User: The target is an acyl carrier protein from Burkholderia, possibly just one domain of it: MADSSSTRLDALDIDAVVRRLQQHSGDIVFEQRVSIPEADVLCCRYKGERFNVKFDLDYGVFVDRVGELSDEDIAEIVGWLTAV

The starting binder is a nanobody, numbered sequentially rather than by an antibody scheme: EVQLLESGGGLVQPGGSLRLSCAASGRTSSINAMGWFRQAPGKGREFVATIGLSDGSTYYGDSVKGRFTISRDNSKNTAYLQMNSLRAEDTAVYYCAADESDTYFDPLNLDRYYWGQGTQVTVSS

Folding the sequences together gives this model.
Amino acid sequence: MADSSSTRLDALDIDAVVRRLQQHSGDIVFEQRVSIPEADVLCCRYKGERFNVKFDLDYGVFVDRVGELSDEDIAEIVGWLTAV
Amino acid sequence: EVQLLESGGGLVQPGGSLRLSCAASGRTSSINAMGWFRQAPGKGREFVATIGLSDGSTYYGDSVKGRFTISRDNSKNTAYLQMNSLRAEDTAVYYCAADESDTYFDPLNLDRYYWGQGTQVTVSS
């Protein structure tokens, strides 16, 4: 279950998301990918504030707000990651 | 504030063994779990092992299960990773991590981890 700090994405594979993050490297800093048995986490920054994109085996793909990003900032990030 | 210092890395032949140490200092009473991750060049950071400091429970990544053993010495605030039957694919920088949040490792809360500087392990003939 996502809480208010998490935004669920449509089904995207992790390689596609990494590519889209790299395409917006002028705005989004992709810092690292961390792999654990249950998930992959892409650790990122926007406007100096931390966020993660999590690929959870059970719960799907989420953008998690970690730093002080506004709802508008998160919507912008989601737009970039989901654009066709 | 918690500081982590890894030691014990080095060059070893395939089939060999190494023992890594991670000493925690600072406000260590708040740490509930310690563990190890590793990162090969050009790859992301991969979970290796974790140990709960209060209950001693352990959890291993599939690629190392049966070959690596994590242990702890709470009197020294130190976790150890015994690495046996080493292979070329174990070559990586190994990072110690510490988790304050709960007695159980929570993979979704990586931003709460303290990280060490890393120690290089190279497995080469």

Which part of the target is involved?

Model: The site lies mostly on strands, at Q32 to I36, A39, V41, C43, R50, N52, K54 and D64, with P37, E38 and V66 in loops. The starting nanobody has no reliable pose on the target. All structures here are predicted, and every outcome is computed from their interfaces rather than measured.

User: The first step is D111->F in the binder's CDR3. Without a pose, D111 has no known contacts. What happens?

Model: It ranks worse than the start, which stays as the current lead. The aromatic replacement yields no reliable pose either, so there are no contacts to explain the drop.

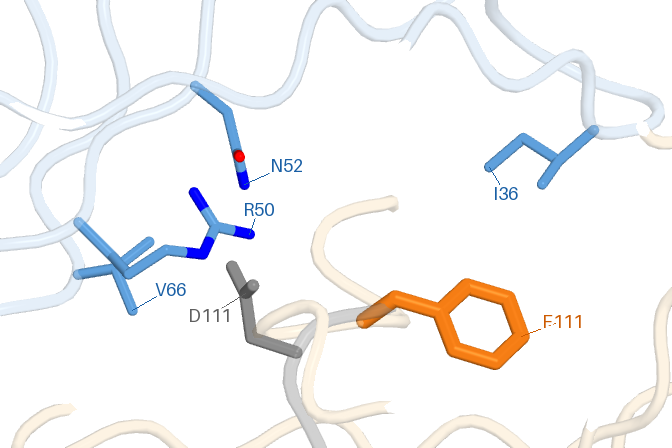
The binder's D111->F near target I36, R50, N52 and V66, with the old side chain gray, the new one orange and target residues blue. In every panel, a dashed line is a polar contact in that particular model; some don't hold up in repeat predictions, and the text doesn't count them.

User: What about N109->T with L110->F, two CDR3 neighbors that also lack defined partners?

Model: The pair is predicted to bind worse and is dropped. The nanobody's placement remains uncertain, and the two effects cannot be separated.

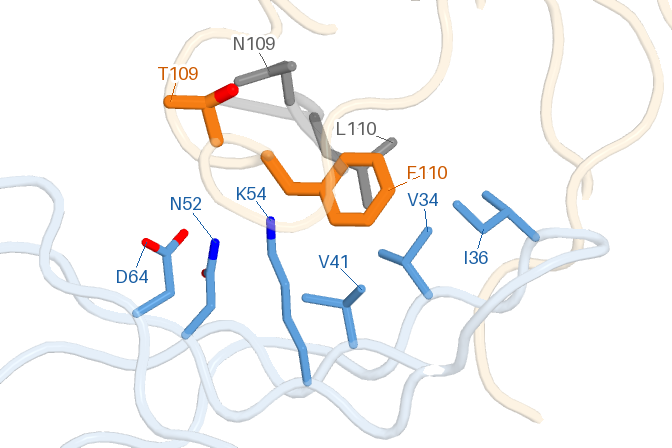
The binder's N109->T and L110->F with target V34, I36, V41, N52, K54 and D64.

User: Next come Y59->P in CDR2 and L108->F in CDR3, again with no known contacts to begin with.

Model: This also ranks worse, so the start remains the current lead. Neither new residue can be placed with confidence, which leaves the cause open.

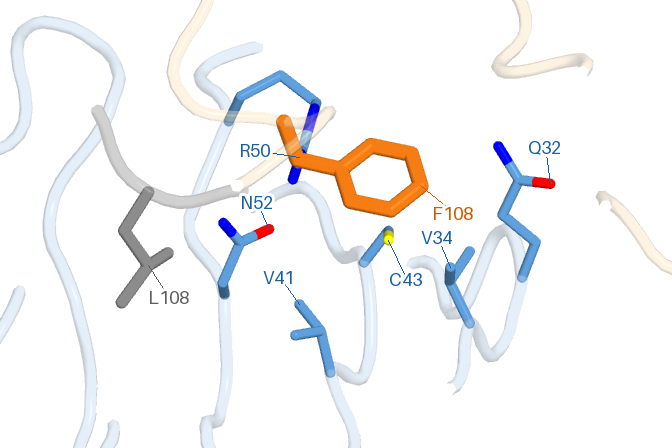
The binder's L108->F with target Q32, V34, V41, C43, R50 and N52, the old binder overlaid on the new pose.

User: And L110->I alone? That leucine has no assigned partner.

Model: It is predicted to bind better and becomes the current lead. A defined pose emerges, with I110 resting against the target's V34 and V41. Isoleucine is as large as leucine but branches closer to the backbone, a shape that may fit these two valines more closely.

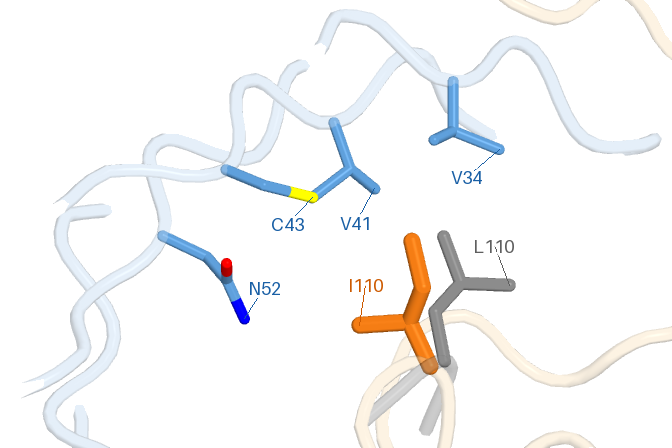
The binder's L110->I with target V34, V41, C43 and N52.

User: Now Y104->I and D111->N, both in CDR3. Y104 has no consistent target contact. D111 forms a salt bridge with the target's R50, hydrogen-bonds to N52 and lies against V66.

Model: The modelled interface deteriorates sharply, and both changes are discarded. The pose is no longer reliable. Asparagine keeps aspartate's size but lacks its charge, so losing the salt bridge is a plausible cause, although the change at 104 may contribute.

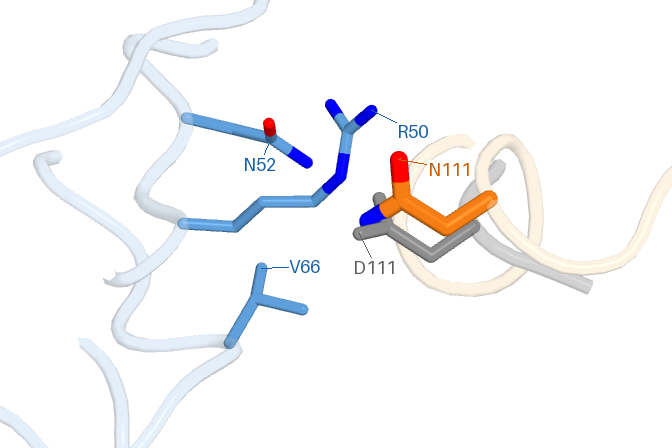
The binder's D111->N with target R50, N52 and V66.

User: How do L108->F and I110->D fare? L108 only grazes the target's K54, while I110 sits on V34 and V41.

Model: They rank far worse than the current lead, and the pose becomes uncertain. Putting a carboxylate against two valines would cost it its surrounding water with no charged partner in return. That makes D110 a suspect, though this step alone cannot show it.

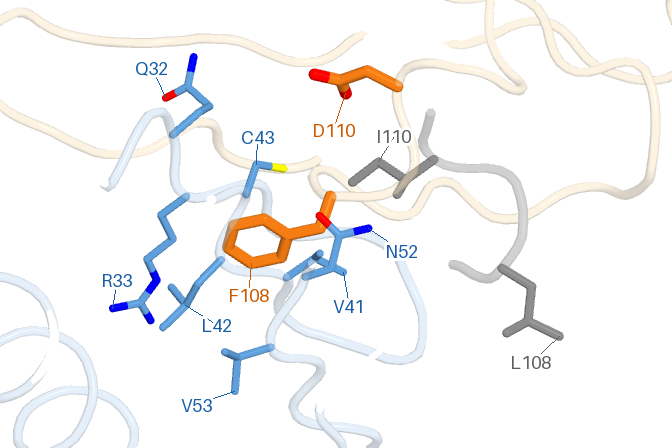
The binder's L108->F and I110->D, overlaid on the earlier design's pose, with target residues including Q32, V41, C43 and N52.

User: Take D111->Q by itself, at the residue that engages target R50, N52 and V66.

Model: Predicted binding is far worse, so D111 stays. No dependable pose survives this single change. Glutamine can form hydrogen bonds, but it is neutral and longer, which suggests that aspartate's charge, its short reach or both matter beside the target's R50 and N52.

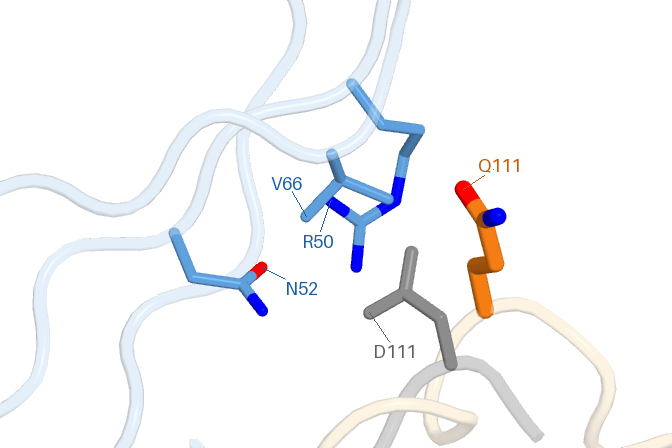
The binder's D111->Q with target R50, N52 and V66.

User: What does L108->F do alone, given the leucine's faint contact with target K54?

Model: It ranks about the same, and the current lead keeps L108. F108 only brushes the target's M1, K54 and D64, while the binder's P107 gains a backbone hydrogen bond to K54. Extra hydrophobic bulk seems to offer little among these charged residues. Since F108 is tolerated, D110 is the likelier cause of the earlier pair's collapse.

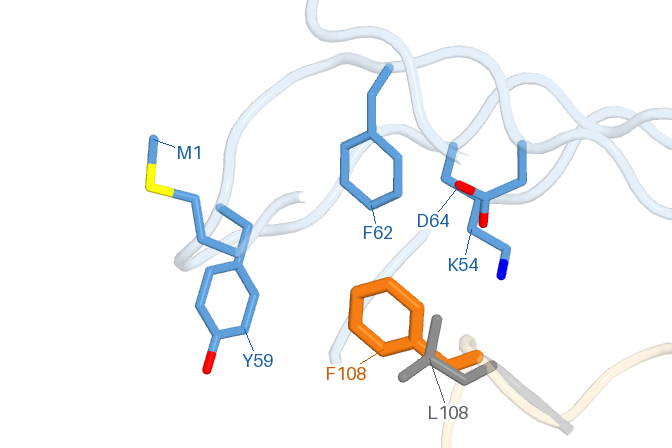
The binder's L108->F with target M1, K54, Y59, F62 and D64.

User: And L108->D, replacing that same light touch on target K54?

Model: The modelled interface improves, and this is the new current lead. D108 makes a salt bridge with K54, an interaction neither leucine nor phenylalanine can offer. It also lies near the target's negatively charged D64, but attraction to the lysine apparently outweighs that repulsion.

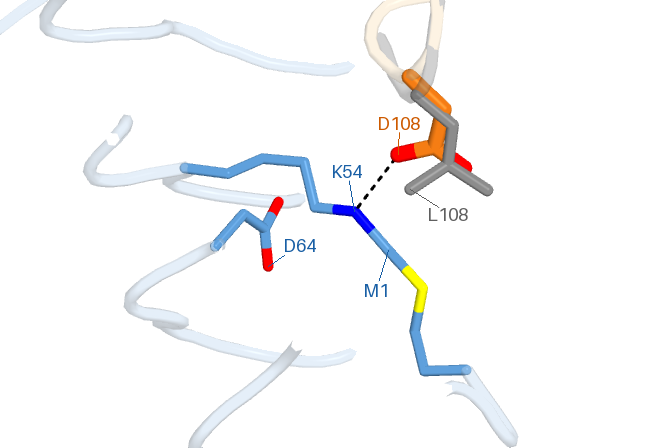
The binder's L108->D with target M1, K54 and D64.

User: Next is F105->Y in CDR3, where the phenylalanine just reaches target I36.

Model: The variant is predicted to bind far worse, and F105 is retained. One added hydroxyl leaves the complex without a reliable pose. So slight an original contact does not explain this; the hydroxyl might disturb the loop's own conformation.

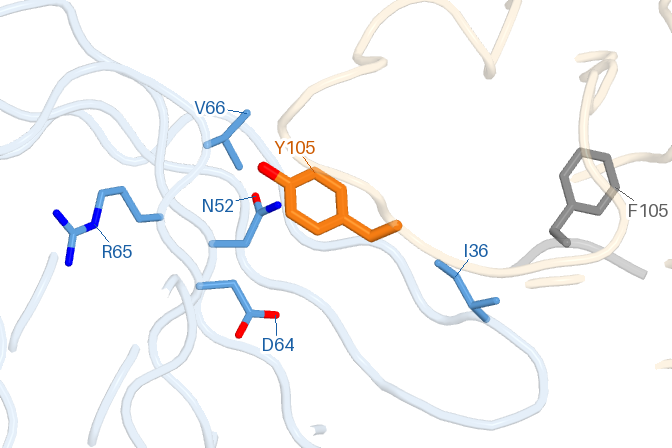
The binder's F105->Y, overlaid on the earlier design's pose, with target I36, N52, D64, R65 and V66.

User: What about P107->M? This CDR3 proline lies against the target's I36 and A39.

Model: It ranks far worse and is not kept. The pose shifts, with M107 now on target V34 and V41 and making a backbone hydrogen bond to R50. The binder's E46 gains contact with S35, but its Q39 and D111 lose hydrogen bonds to Q32 and N52 respectively, and its I110 loses a contact with I36. Methionine may be too long for the proline's spot, so its new contacts come at the expense of others.

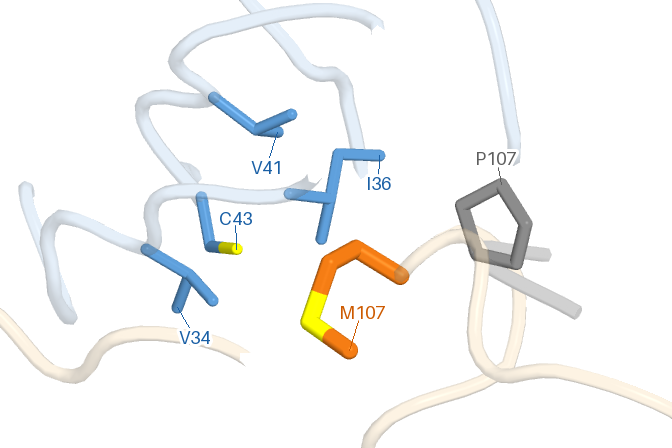
The binder's P107->M with target V34, I36, V41 and C43, the old binder overlaid on the new pose.

User: Then P107->V together with Y113->W, also in CDR3. P107 contacts target I36 and A39, and Y113 contacts I36.

Model: This combination ranks better, and both changes enter the current lead. V107 keeps I36 and A39 and adds V41, whereas W113 only skims V34. The binder's framework R45 gains contact with Q32, and I110 loses its contact with I36. A compact valine may fill this hydrophobic patch without the displacement seen with methionine, but the gain belongs to the pair.

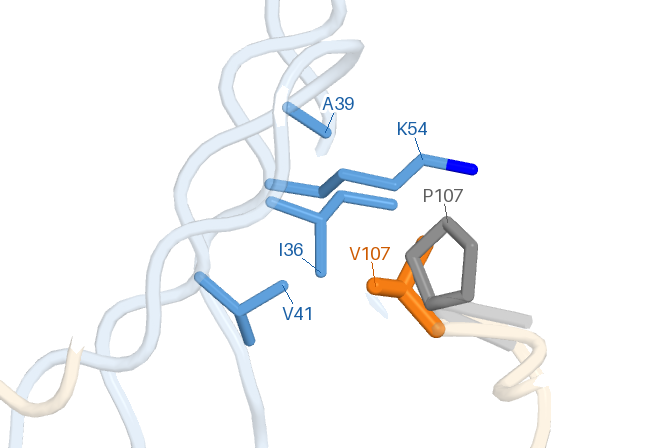
The binder's P107->V with target I36, A39, V41 and K54.

User: Consider D55->S in CDR2 and Y104->K in CDR3. Neither old residue touches the target consistently.

Model: The modelled interface is essentially unchanged, so the current lead stands. S55 and K104 find no lasting partners either, which probably explains why altering charge there matters so little.

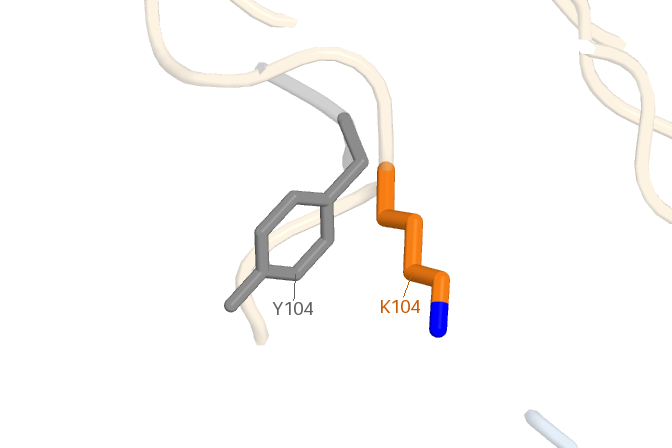
The binder's Y104->K, with no target residue close enough to be drawn.

User: What follows from V107->P and D108->L? V107 covers target I36, A39 and V41, and D108 pairs with K54 near D64.

Model: Restoring these starting residues is predicted to make binding worse, so V107 and D108 stay. P107 reaches only I36, and L108 merely grazes K54. Reduced packing and the missing salt bridge could both contribute, and keeping W113 does not make up for the reversions.

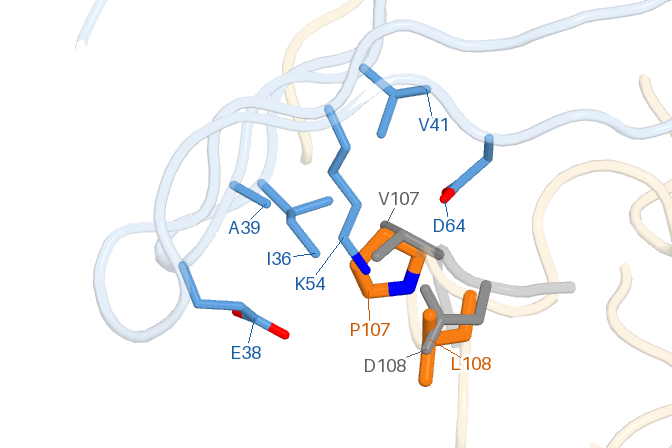
The binder's V107->P and D108->L with target I36, E38, A39, V41, K54 and D64.

User: Now D111->Y, in place of the salt bridge to target R50, the hydrogen bond to N52 and the contact with V66.

Model: It ranks worse, and the current lead keeps its aspartate. Y111 lies against the target's C43, R50, N52 and V66 and still hydrogen-bonds to N52. The binder's I110 gains C43 but loses V41, and its R45 loses Q32. The ring's broader contact apparently cannot repay the lost charge pairing and the disturbed packing nearby.

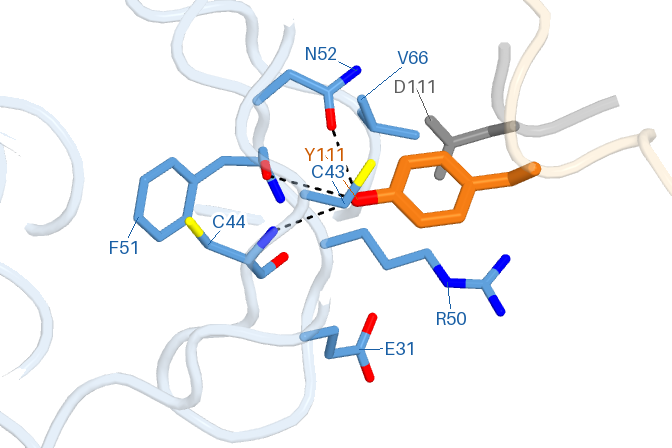
The binder's D111->Y with target residues including C43, R50, N52 and V66.

User: And I110->V with D111->F? I110 rests on target V34 and V41, and D111 engages R50, N52 and V66.

Model: Here the modelled interface deteriorates greatly, and neither change is carried forward. V110 touches V34 and C43 but misses V41. F111 lies against R50 and V66 with no salt bridge or hydrogen bond, and the binder's R45 loses Q32. Both the shorter side chain and the loss of polar interactions may hurt, in unknown proportions.

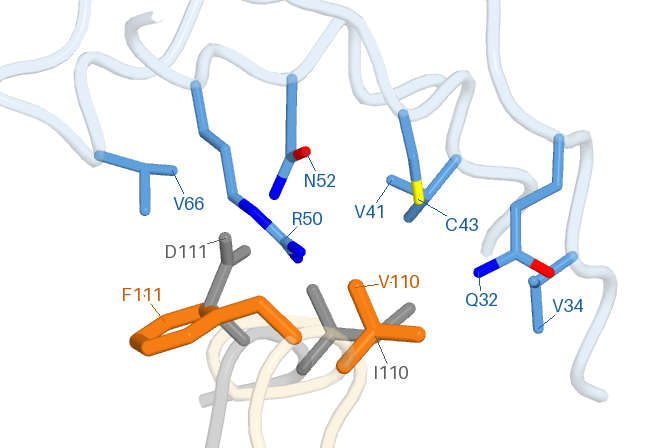
The binder's I110->V and D111->F with target Q32, V34, V41, C43, R50, N52 and V66.

User: Which design is best overall?

Model: The one carrying P107->V, L108->D, L110->I and Y113->W, all in CDR3. It ranks far better than the start, with a predicted interface of moderate confidence. Its sequence is: EVQLLESGGGLVQPGGSLRLSCAASGRTSSINAMGWFRQAPGKGREFVATIGLSDGSTYYGDSVKGRFTISRDNSKNTAYLQMNSLRAEDTAVYYCAADESDTYFDVDNIDRWYWGQGTQVTVSS

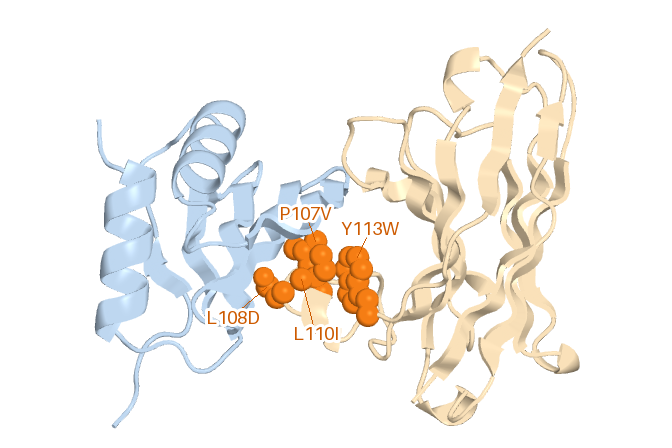
The whole final complex, with the target pale blue, the binder pale orange and the side chains that differ from the start as orange spheres.

User: So what does this target want from a binder?

Model: The predictions favor compact hydrophobic side chains over the target's V34, I36, A39 and V41. Isoleucine at binder position 110 has the clearest support, and valine at 107 helps as part of a pair with W113. Beside that patch they favor two aspartates, binder D108 facing target K54 and binder D111 facing R50 and N52.

The nanobody's framework carries part of the modelled interface too. Its R45 and F47 form backbone hydrogen bonds with the target strand at R33 and S35, while F37, F47 and W115 supply aromatic packing across target V34, I36 and P37. In CDR2, binder Y59 also rests on P37. These framework positions are not varied, so their preferences are unknown.

The predictions disfavor neutral or aromatic replacements for the binder's D111, a long methionine at 107, tyrosine at 105 and, probably, a negative charge at 110. They favor matching the size and charge of each target partner over simply adding bulk.